A proline, one of two set side by side in a loop, is the most distinctive residue of this site on 3-hydroxyanthranilate 3,4-dioxygenase. The site is built mostly from loops, and the binder is a 70-residue minibinder. All structures and binding effects described here come from a model's predictions, and none is an experimental finding.

Target sequence: MLPIPLNFNAWLDENMHRLQPPVCNYVFQEGKDTMVMVVGGPNSRTDFHINPTEEWFFQIKGRMLLRMADPGTHQITDQYIEEGGMVLVPANTPHSPNRFADTVGLVIERKRPGQQEALRWYCEQCNAVVHEKWFICNDLNTDLVPIINAYKASDELRTCGQCGHLNPIAYTPKEDSA

Starting binder: GMKYIKLKGDSPELNILRFLFADRVSELSPERVKEIRSSPEAYKEAMEEIVKEVAEEHGLPTDVEFEEEV

Predicted complex (target, then binder):
């Protein structure tokens, strides 16, 4: 059966409430190879995600902060994606999405059956890698939570091996007025 | 139906409070999450309770206002 178009604006009008805590995201369309997610906020993370595939970010309402790390130097660049803005994140680029309240974005990514991906933390003081976990993701939402919770619960994991800094369990991005 | 309910205002303290609220609710049990999402009234009541608790813990304003978006 050939696909039938879905009216995204009509869906959003009826489902905006799904885009707030405790659950800020929704899989809007999913095919064999591609997943289209609608994402709200607020939500921030200390981890950077490393995917073997590209990810497309598009802001429909309001801005977001996408932190990206240079894979060779570990330098972190903070990029605000303004409303109407788009960015295609290359494969194997560590990135950390941070989303503000009352915002709506789309994320398009390739499905990764059997391929490894990672969560990585950088030291806020010296940029060294503090902790990193490689895994195969069978369930996007459940395979990440135990890794993140293990990091948050352990002073040892959060302590930078290079400079000794105990890194935080949370990150609060600054919100600029639009 | 369920409505989008948010903290009213545009200040650095409210921004921090929004993220701290999101952090706290991310740790809730699945049963509690289902409970607070059962109606707009349940969500607002939970939001008021959790925001006040988090604000007191962090020395942030507790006299916050909420608004609904159509």
């Amino acid at each position: 059966m050939l696909p039938i178009p879905l009216n995204f604006n009509a869906w959003l009008d009826e489902n905006m409430h799904r885009l707030q805590p405790p659950v800020c995201n929704y899989v809007f369309q999913e095919g064999k190879d591609t997943m289209v997610m609608v994402v709200g906020g607020p939500n921030s993370r200390t981890d950077f995600h490393i995917n073997p595939t590209e990810e497309w970010f598009f802001q429909i309402k309001g801005r977001m902060l996408l932190r990206m790390a240079d894979p060779g130097t570990h330098q972190i660049t903070d990029q605000y994606i303004e409303e109407g803005g788009m960015v295609l994140v290359p494969a194997n680029t560590p990135h950390s999405p941070n989303r503000f309240a009352d915002t709506v974005g789309l994320v398009i990514e390739r499905k990764r059956p059997g391929q490894q991906e990672a969560l990585r933390w950088y030291c806020e003081q010296c940029n060294a890698v503090v902790h990193e976990k490689w895994f195969i993701c069978n369930d996007l939402n459940t395979d990440l939570v135990p890794i993140i919770n293990a990091y948050k619960a352990s002073d040892e994991l959060r302590t930078c091996g290079q400079c000794g800094h105990l890194n935080p369990i949370a990150y609060t991005p600054k919100e600029d007025s639009a | 139906g369920m409505k989008y309910i948010k903290l009213k205002g545009d200040s650095p303290e409210l921004n921090i409070l929004r993220f701290l609220f999101a952090d706290r609710v991310s740790e809730l049990s699945p049963e509690r999450v289902k409970e607070i999402r059962s109606s707009p009234e349940a969500y607002k009541e939970a939001m008021e309770e959790i925001v006040k608790e988090v604000a007191e813990e962090h020395g942030l304003p507790t006299d916050v206002e909420f608004e609904e978006e159509v």

The proline pair is the target's P21 and P22. Each trial mutates the binder and is compared with the incumbent, the best design up to that point.

Does Y to N at position 43 make the binder less effective in the model?

Result: Yes, less effective. From the third helix, the binder's Y43 lies against target Q20 and hydrogen bonds to the backbone of target P21. The variant cannot be placed on the target with confidence. Asparagine can also form hydrogen bonds, but is probably too short to reach this loop.

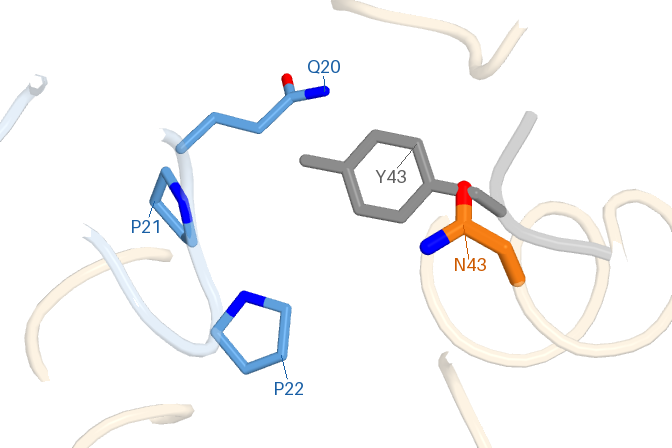
Y to N at position 43 with target Q20, P21 and P22; old side chains are gray, new ones orange and target residues blue. These views use one predicted model apiece and draw its polar contacts as dashes; some don't hold up in repeat predictions, and the text doesn't count them.

Do F to M at position 19 and D to Q at position 23 together push predicted affinity up or down?

Result: Down. Both sit in the binder's first helix. F19 nestles among target P42, N43, S44, R99, F100, T172 and P173, while D23 only grazes target K152. The variant has no dependable pose. Losing the ring is the natural suspect, but this trial cannot separate the mutations.

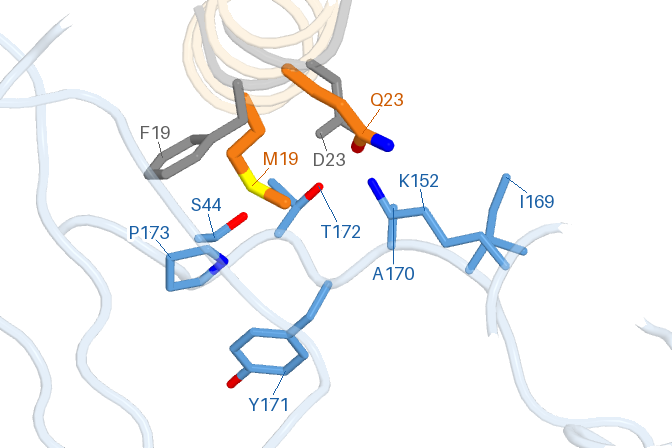
F to M at position 19 and D to Q at position 23, overlaid on the incumbent's pose, with target S44, K152 and I169 through P173.

How does E to K at position 69 rate as a change to modelled binding?

Result: Beneficial, most likely. The binder's E69, in the loop at the end of the chain, sits near target D102, acid beside acid. The lysine makes no lasting contact at this stage, so the gain probably comes from relieving repulsion. K69 is carried forward.

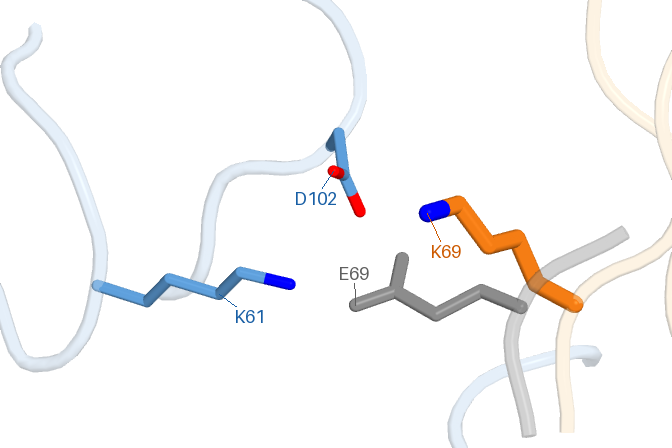
E to K at position 69 with target K61 and D102.

Is the computed effect of R to V at position 18 enhancing, neutral or detrimental?

Result: Strongly detrimental. The binder's R18, in the first helix, only brushes target P42 and A101, yet with valine the model finds no reliable placement. Such light contacts do not explain the loss. Valine branches close to the backbone and suits helices poorly, which may unsettle the segment carrying F19.

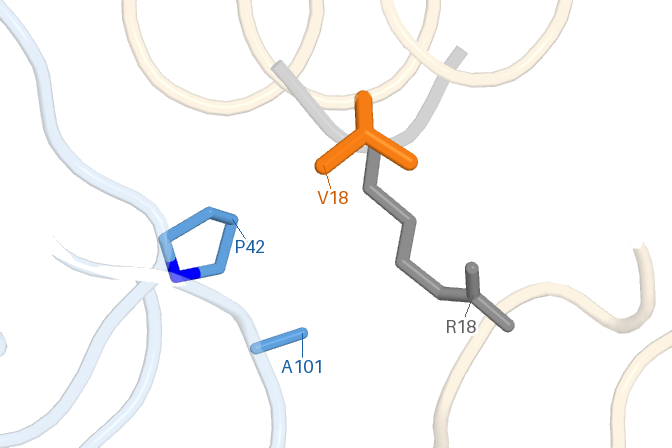
R to V at position 18 with target P42 and A101.

Would passing over D to Q at position 23, taken alone, mean missing a better predicted binder?

Result: No, predicted binding declines sharply. In this incumbent, the binder's D23 forms a salt bridge with target K152. Glutamine has no charge to offer the lysine, and the pose becomes uncertain. The lost bridge may contribute, though that reading applies only to this version of the binder.

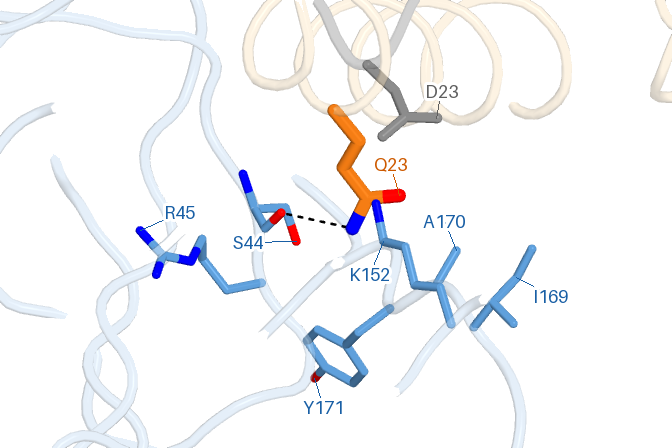
D to Q at position 23 with target S44, R45, K152, I169, A170 and Y171.

Do Y to D at position 4 and I to R at position 16 weaken modelled binding?

Result: Yes, greatly. The binder's Y4, in the opening loop, rests against target M16 and H17, and its I16, in the first helix, lightly touches target T172. No convincing complex emerges for the variant. Both mutations put a charge in place of a largely nonpolar side chain, and either could be responsible.

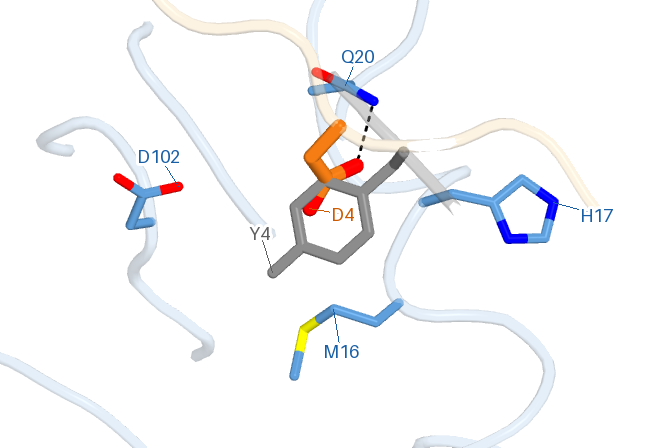
Y to D at position 4 with target M16, H17, Q20 and D102.

Which way does predicted affinity move with D to E at position 23 and Y to L at position 43?

Result: Far down. The incumbent pairs D23 with target K152 and uses Y43 to engage target Q20 and P21, while the variant has no trustworthy pose. Glutamate keeps the charge but lengthens the side chain, and leucine cannot supply tyrosine's hydrogen bond. Their separate effects remain unknown.

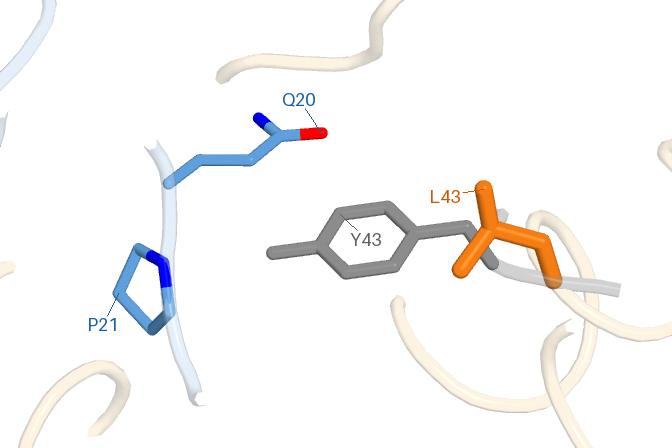
Y to L at position 43, overlaid on the incumbent's pose, with target Q20 and P21.

What rating does A to G at position 22 earn for predicted binding?

Result: Very harmful, most likely. The binder's A22, in the first helix, tucks its methyl group against target P21 and P42. With glycine, the model loses confidence in the complex. The mutation removes a small nonpolar surface suited to proline rings, and probably loosens the helix too.

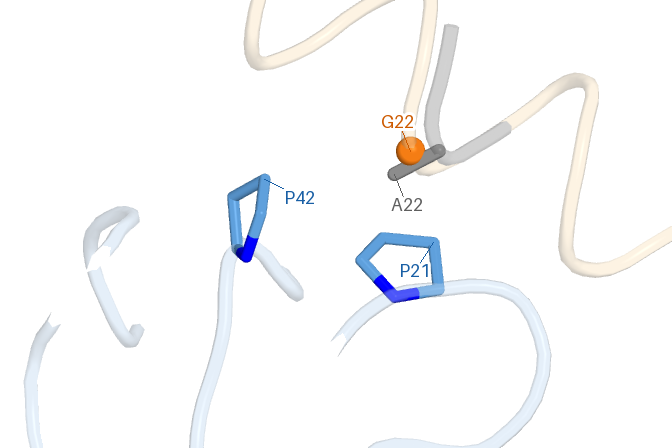
A to G at position 22, overlaid on the incumbent's pose, with target P21 and P42.

How should K to W at position 3 with F to S at position 19 be classed for computed affinity?

Result: Detrimental, by a wide margin. The binder's K3, in the opening loop, just skims target H17, whereas F19 is surrounded by target loops. The variant finds no secure position. Small, polar serine would leave much of the ring's space empty, though the bulky tryptophan may share the blame.

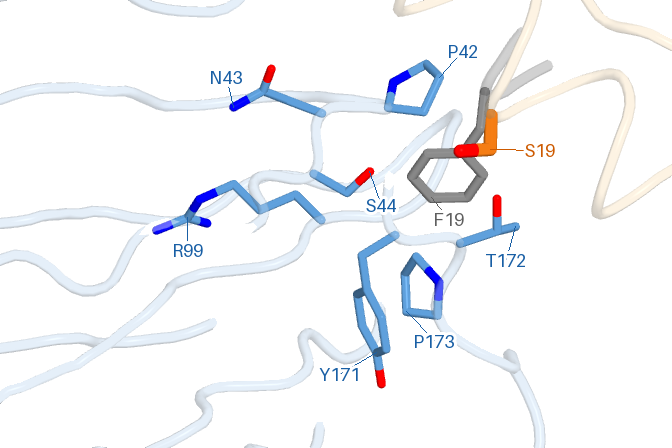
F to S at position 19, overlaid on the incumbent's pose, with target P42, N43, S44, R99, Y171, T172 and P173.

Would skipping F to M at position 19, by itself, cost us a better binder in the model?

Result: No, modelled binding falls steeply. The binder's F19 fits between target P42 and P173 and their neighbors, and methionine yields no reliable pose. With the mutation isolated, it appears that a nonpolar side chain is not enough. A flat, rigid ring probably matches the prolines better than a flexible chain.

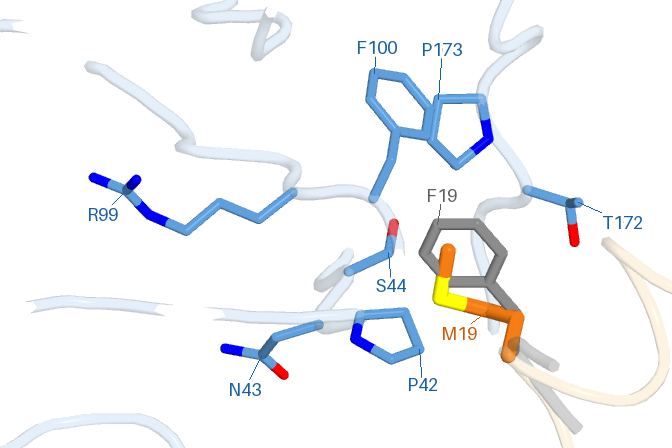
F to M at position 19 with target P42, N43, S44, R99, F100, T172 and P173.

Is the binder predicted to be less effective with G to Y at position 1 and F to Y at position 19?

Result: Yes, much less. The binder's G1 makes only glancing contact with target D13 and E14, while F19 fills its pocket. The variant's placement is unresolved. An added hydroxyl could crowd that pocket or be buried without a partner, but the new ring at the start of the chain cannot be ruled out.

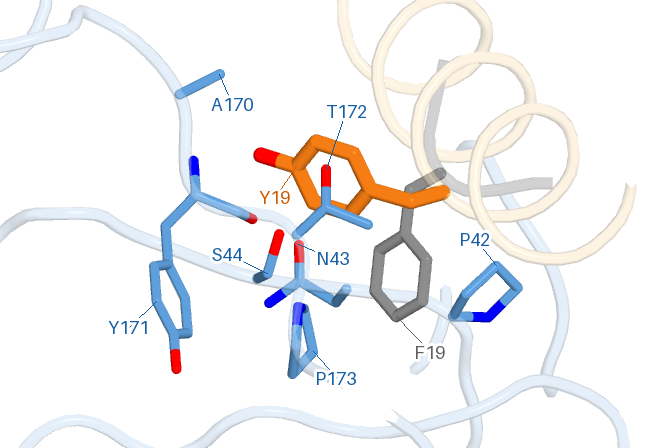
F to Y at position 19, overlaid on the incumbent's pose, with target P42, N43, S44 and A170 through P173.

Does R to E at position 18 raise or lower expected affinity?

Result: It raises it. Where the binder's arginine grazed target P42 and A101, glutamate settles against P42. The opening loop also rearranges its contacts: the backbone of binder K3 gains a hydrogen bond to target Q20, and Y4 trades target H17 for L19 and Q20. Binder K6 loses its salt bridge to target D102, and N15 its contact with target E175.

Glutamate, like arginine and unlike valine, is comfortable in a helix, and its shorter chain may allow a closer fit. E18 joins K69 in the incumbent.

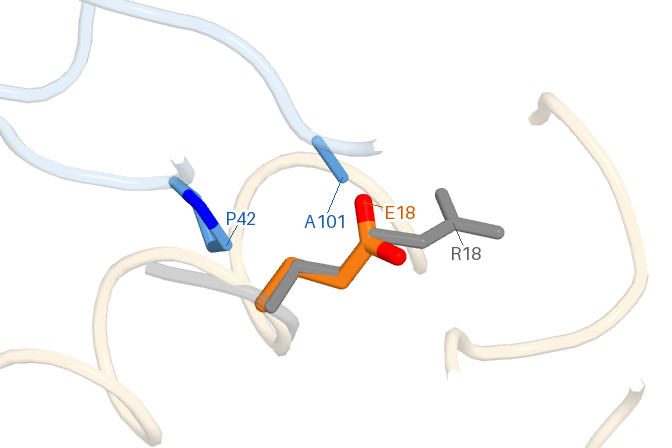
R to E at position 18 with target P42 and A101.

With E18 in place, how does F to M at position 19 rate for modelled binding?

Result: Most likely very harmful. The binder's F19 no longer has a firm contact with target T172 but still meets P42, N43, S44, R99, F100 and P173. Methionine again leaves the pose in doubt, suggesting that the need for the ring persists.

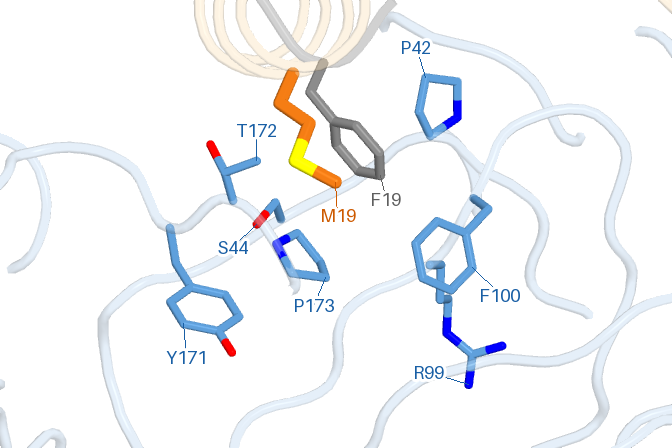
F to M at position 19 with target P42, S44, R99, F100, Y171, T172 and P173.

Is Y to R at position 4 enhancing, neutral or detrimental to predicted affinity?

Result: Severely detrimental. The binder's Y4 now lies among target M16, L19, Q20 and D102, hydrogen bonding to the backbones of G41 and D102. Arginine keeps the M16 contact and forms a salt bridge with D102, but gives up those backbone bonds and approaches the positive target K61.

Binder I5 gains contacts with target Q20, P21 and P42, while A22 slips off target P21 and K69 off target D102. The new salt bridge seems poor compensation for a well-seated tyrosine.

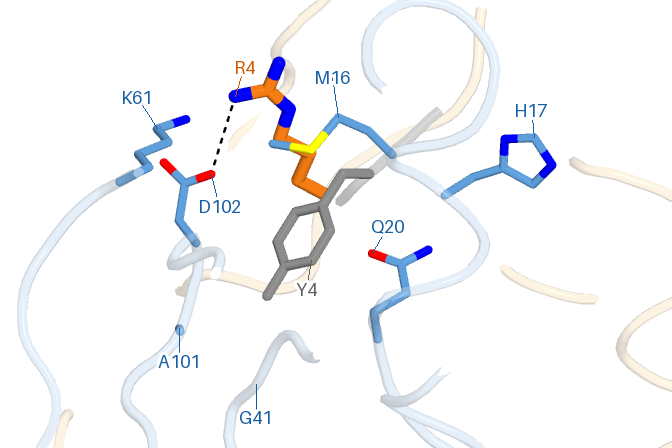
Y to R at position 4 with target M16, H17, Q20, G41, K61, A101 and D102.

Would leaving out D to S at position 23 mean overlooking a better computed binder?

Result: No, computed binding drops a long way. The binder's D23 has no persistent target contact in this incumbent, yet the serine variant cannot be positioned reliably. The contacts do not account for this result.

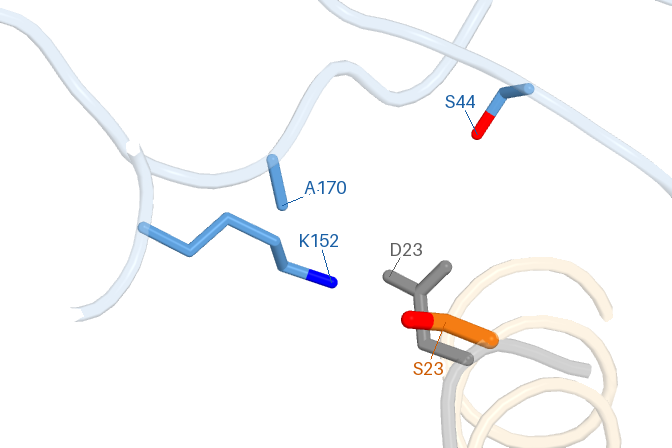
D to S at position 23, overlaid on the incumbent's pose, with target S44, K152 and A170.

Does Y to F at position 43 reduce the binder's predicted effectiveness?

Result: Yes, drastically. The binder's Y43 rests on target Q20 and hydrogen bonds to both Q20 and the backbone of P21. Phenylalanine lacks only the hydroxyl, yet gives no credible pose. Together with the asparagine trial, this suggests that the position needs a hydrogen-bonding group held at the far end of a ring.

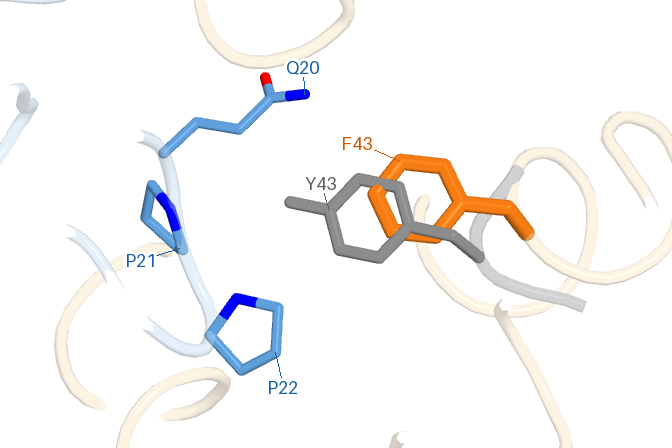
Y to F at position 43 with target Q20, P21 and P22.

Do F to W at position 21 and D to Q at position 23 send modelled affinity up or down?

Result: Up. In the binder's first helix, F21 contacts target P21, and the larger tryptophan spans both P21 and P42. Q23 lightly touches target K152, I169 and A170, where the aspartate had no stable partner. Binder E27 gains a salt bridge with target K152, and A22 loses contact with target P21.

A broader ring should suit the prolines, and E27 may make an acid at position 23 unnecessary. Still, neither mutation can be credited alone, and glutamine by itself fared badly in an earlier incumbent. Both are carried forward.

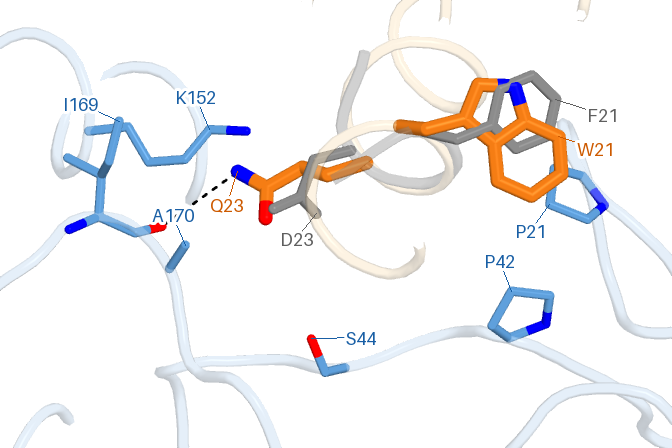
F to W at position 21 and D to Q at position 23 with target P21, P42, S44, K152, I169 and A170.

This design is the overall best, predicted to bind far better than the start and modelled with a confident interface. It carries E18, W21, Q23 and K69, and that lysine now forms a salt bridge with target D102.

Final binder: GMKYIKLKGDSPELNILEFLWAQRVSELSPERVKEIRSSPEAYKEAMEEIVKEVAEEHGLPTDVEFEEKV

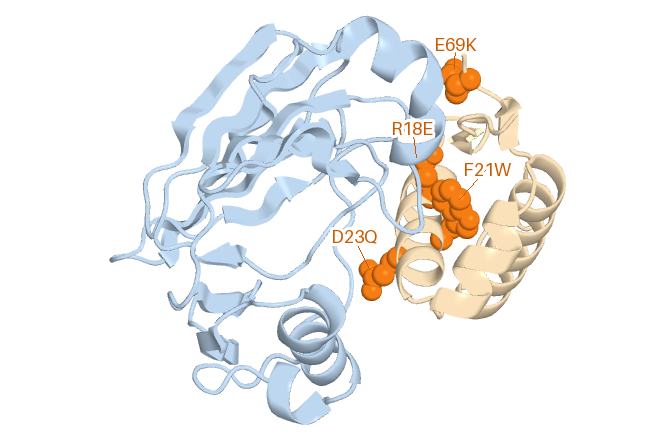
The final complex, with the target pale blue, the binder pale orange and side chains that differ from the start as orange spheres.

What, then, does this target want from a binder?

The predictions favor aromatic side chains with specific jobs. Binder position 19 wants phenylalanine between target P42 and P173. Position 43 wants tyrosine, whose hydroxyl can reach the target's Q20 and P21, and position 4 wants tyrosine to combine packing near target M16 with hydrogen bonds to the backbone of G41 and D102.

They also favor covering the target's prolines, with binder A22 and the unbranched E18 against P42 and, at least alongside Q23, tryptophan at position 21 across P21 and P42. Binder V25, V33 and R37 cover target P22, though they go untested. At the edges, the best model has opposite charges meeting: binder K69 with target D102, and E27 with target K152.

The predictions argue against an acid at binder position 69, valine at 18 or glycine at 22 in the first helix, and trading the anchoring rings for flexible or charged side chains. Position 23 calls for caution, since its replacement is favored only in company with W21.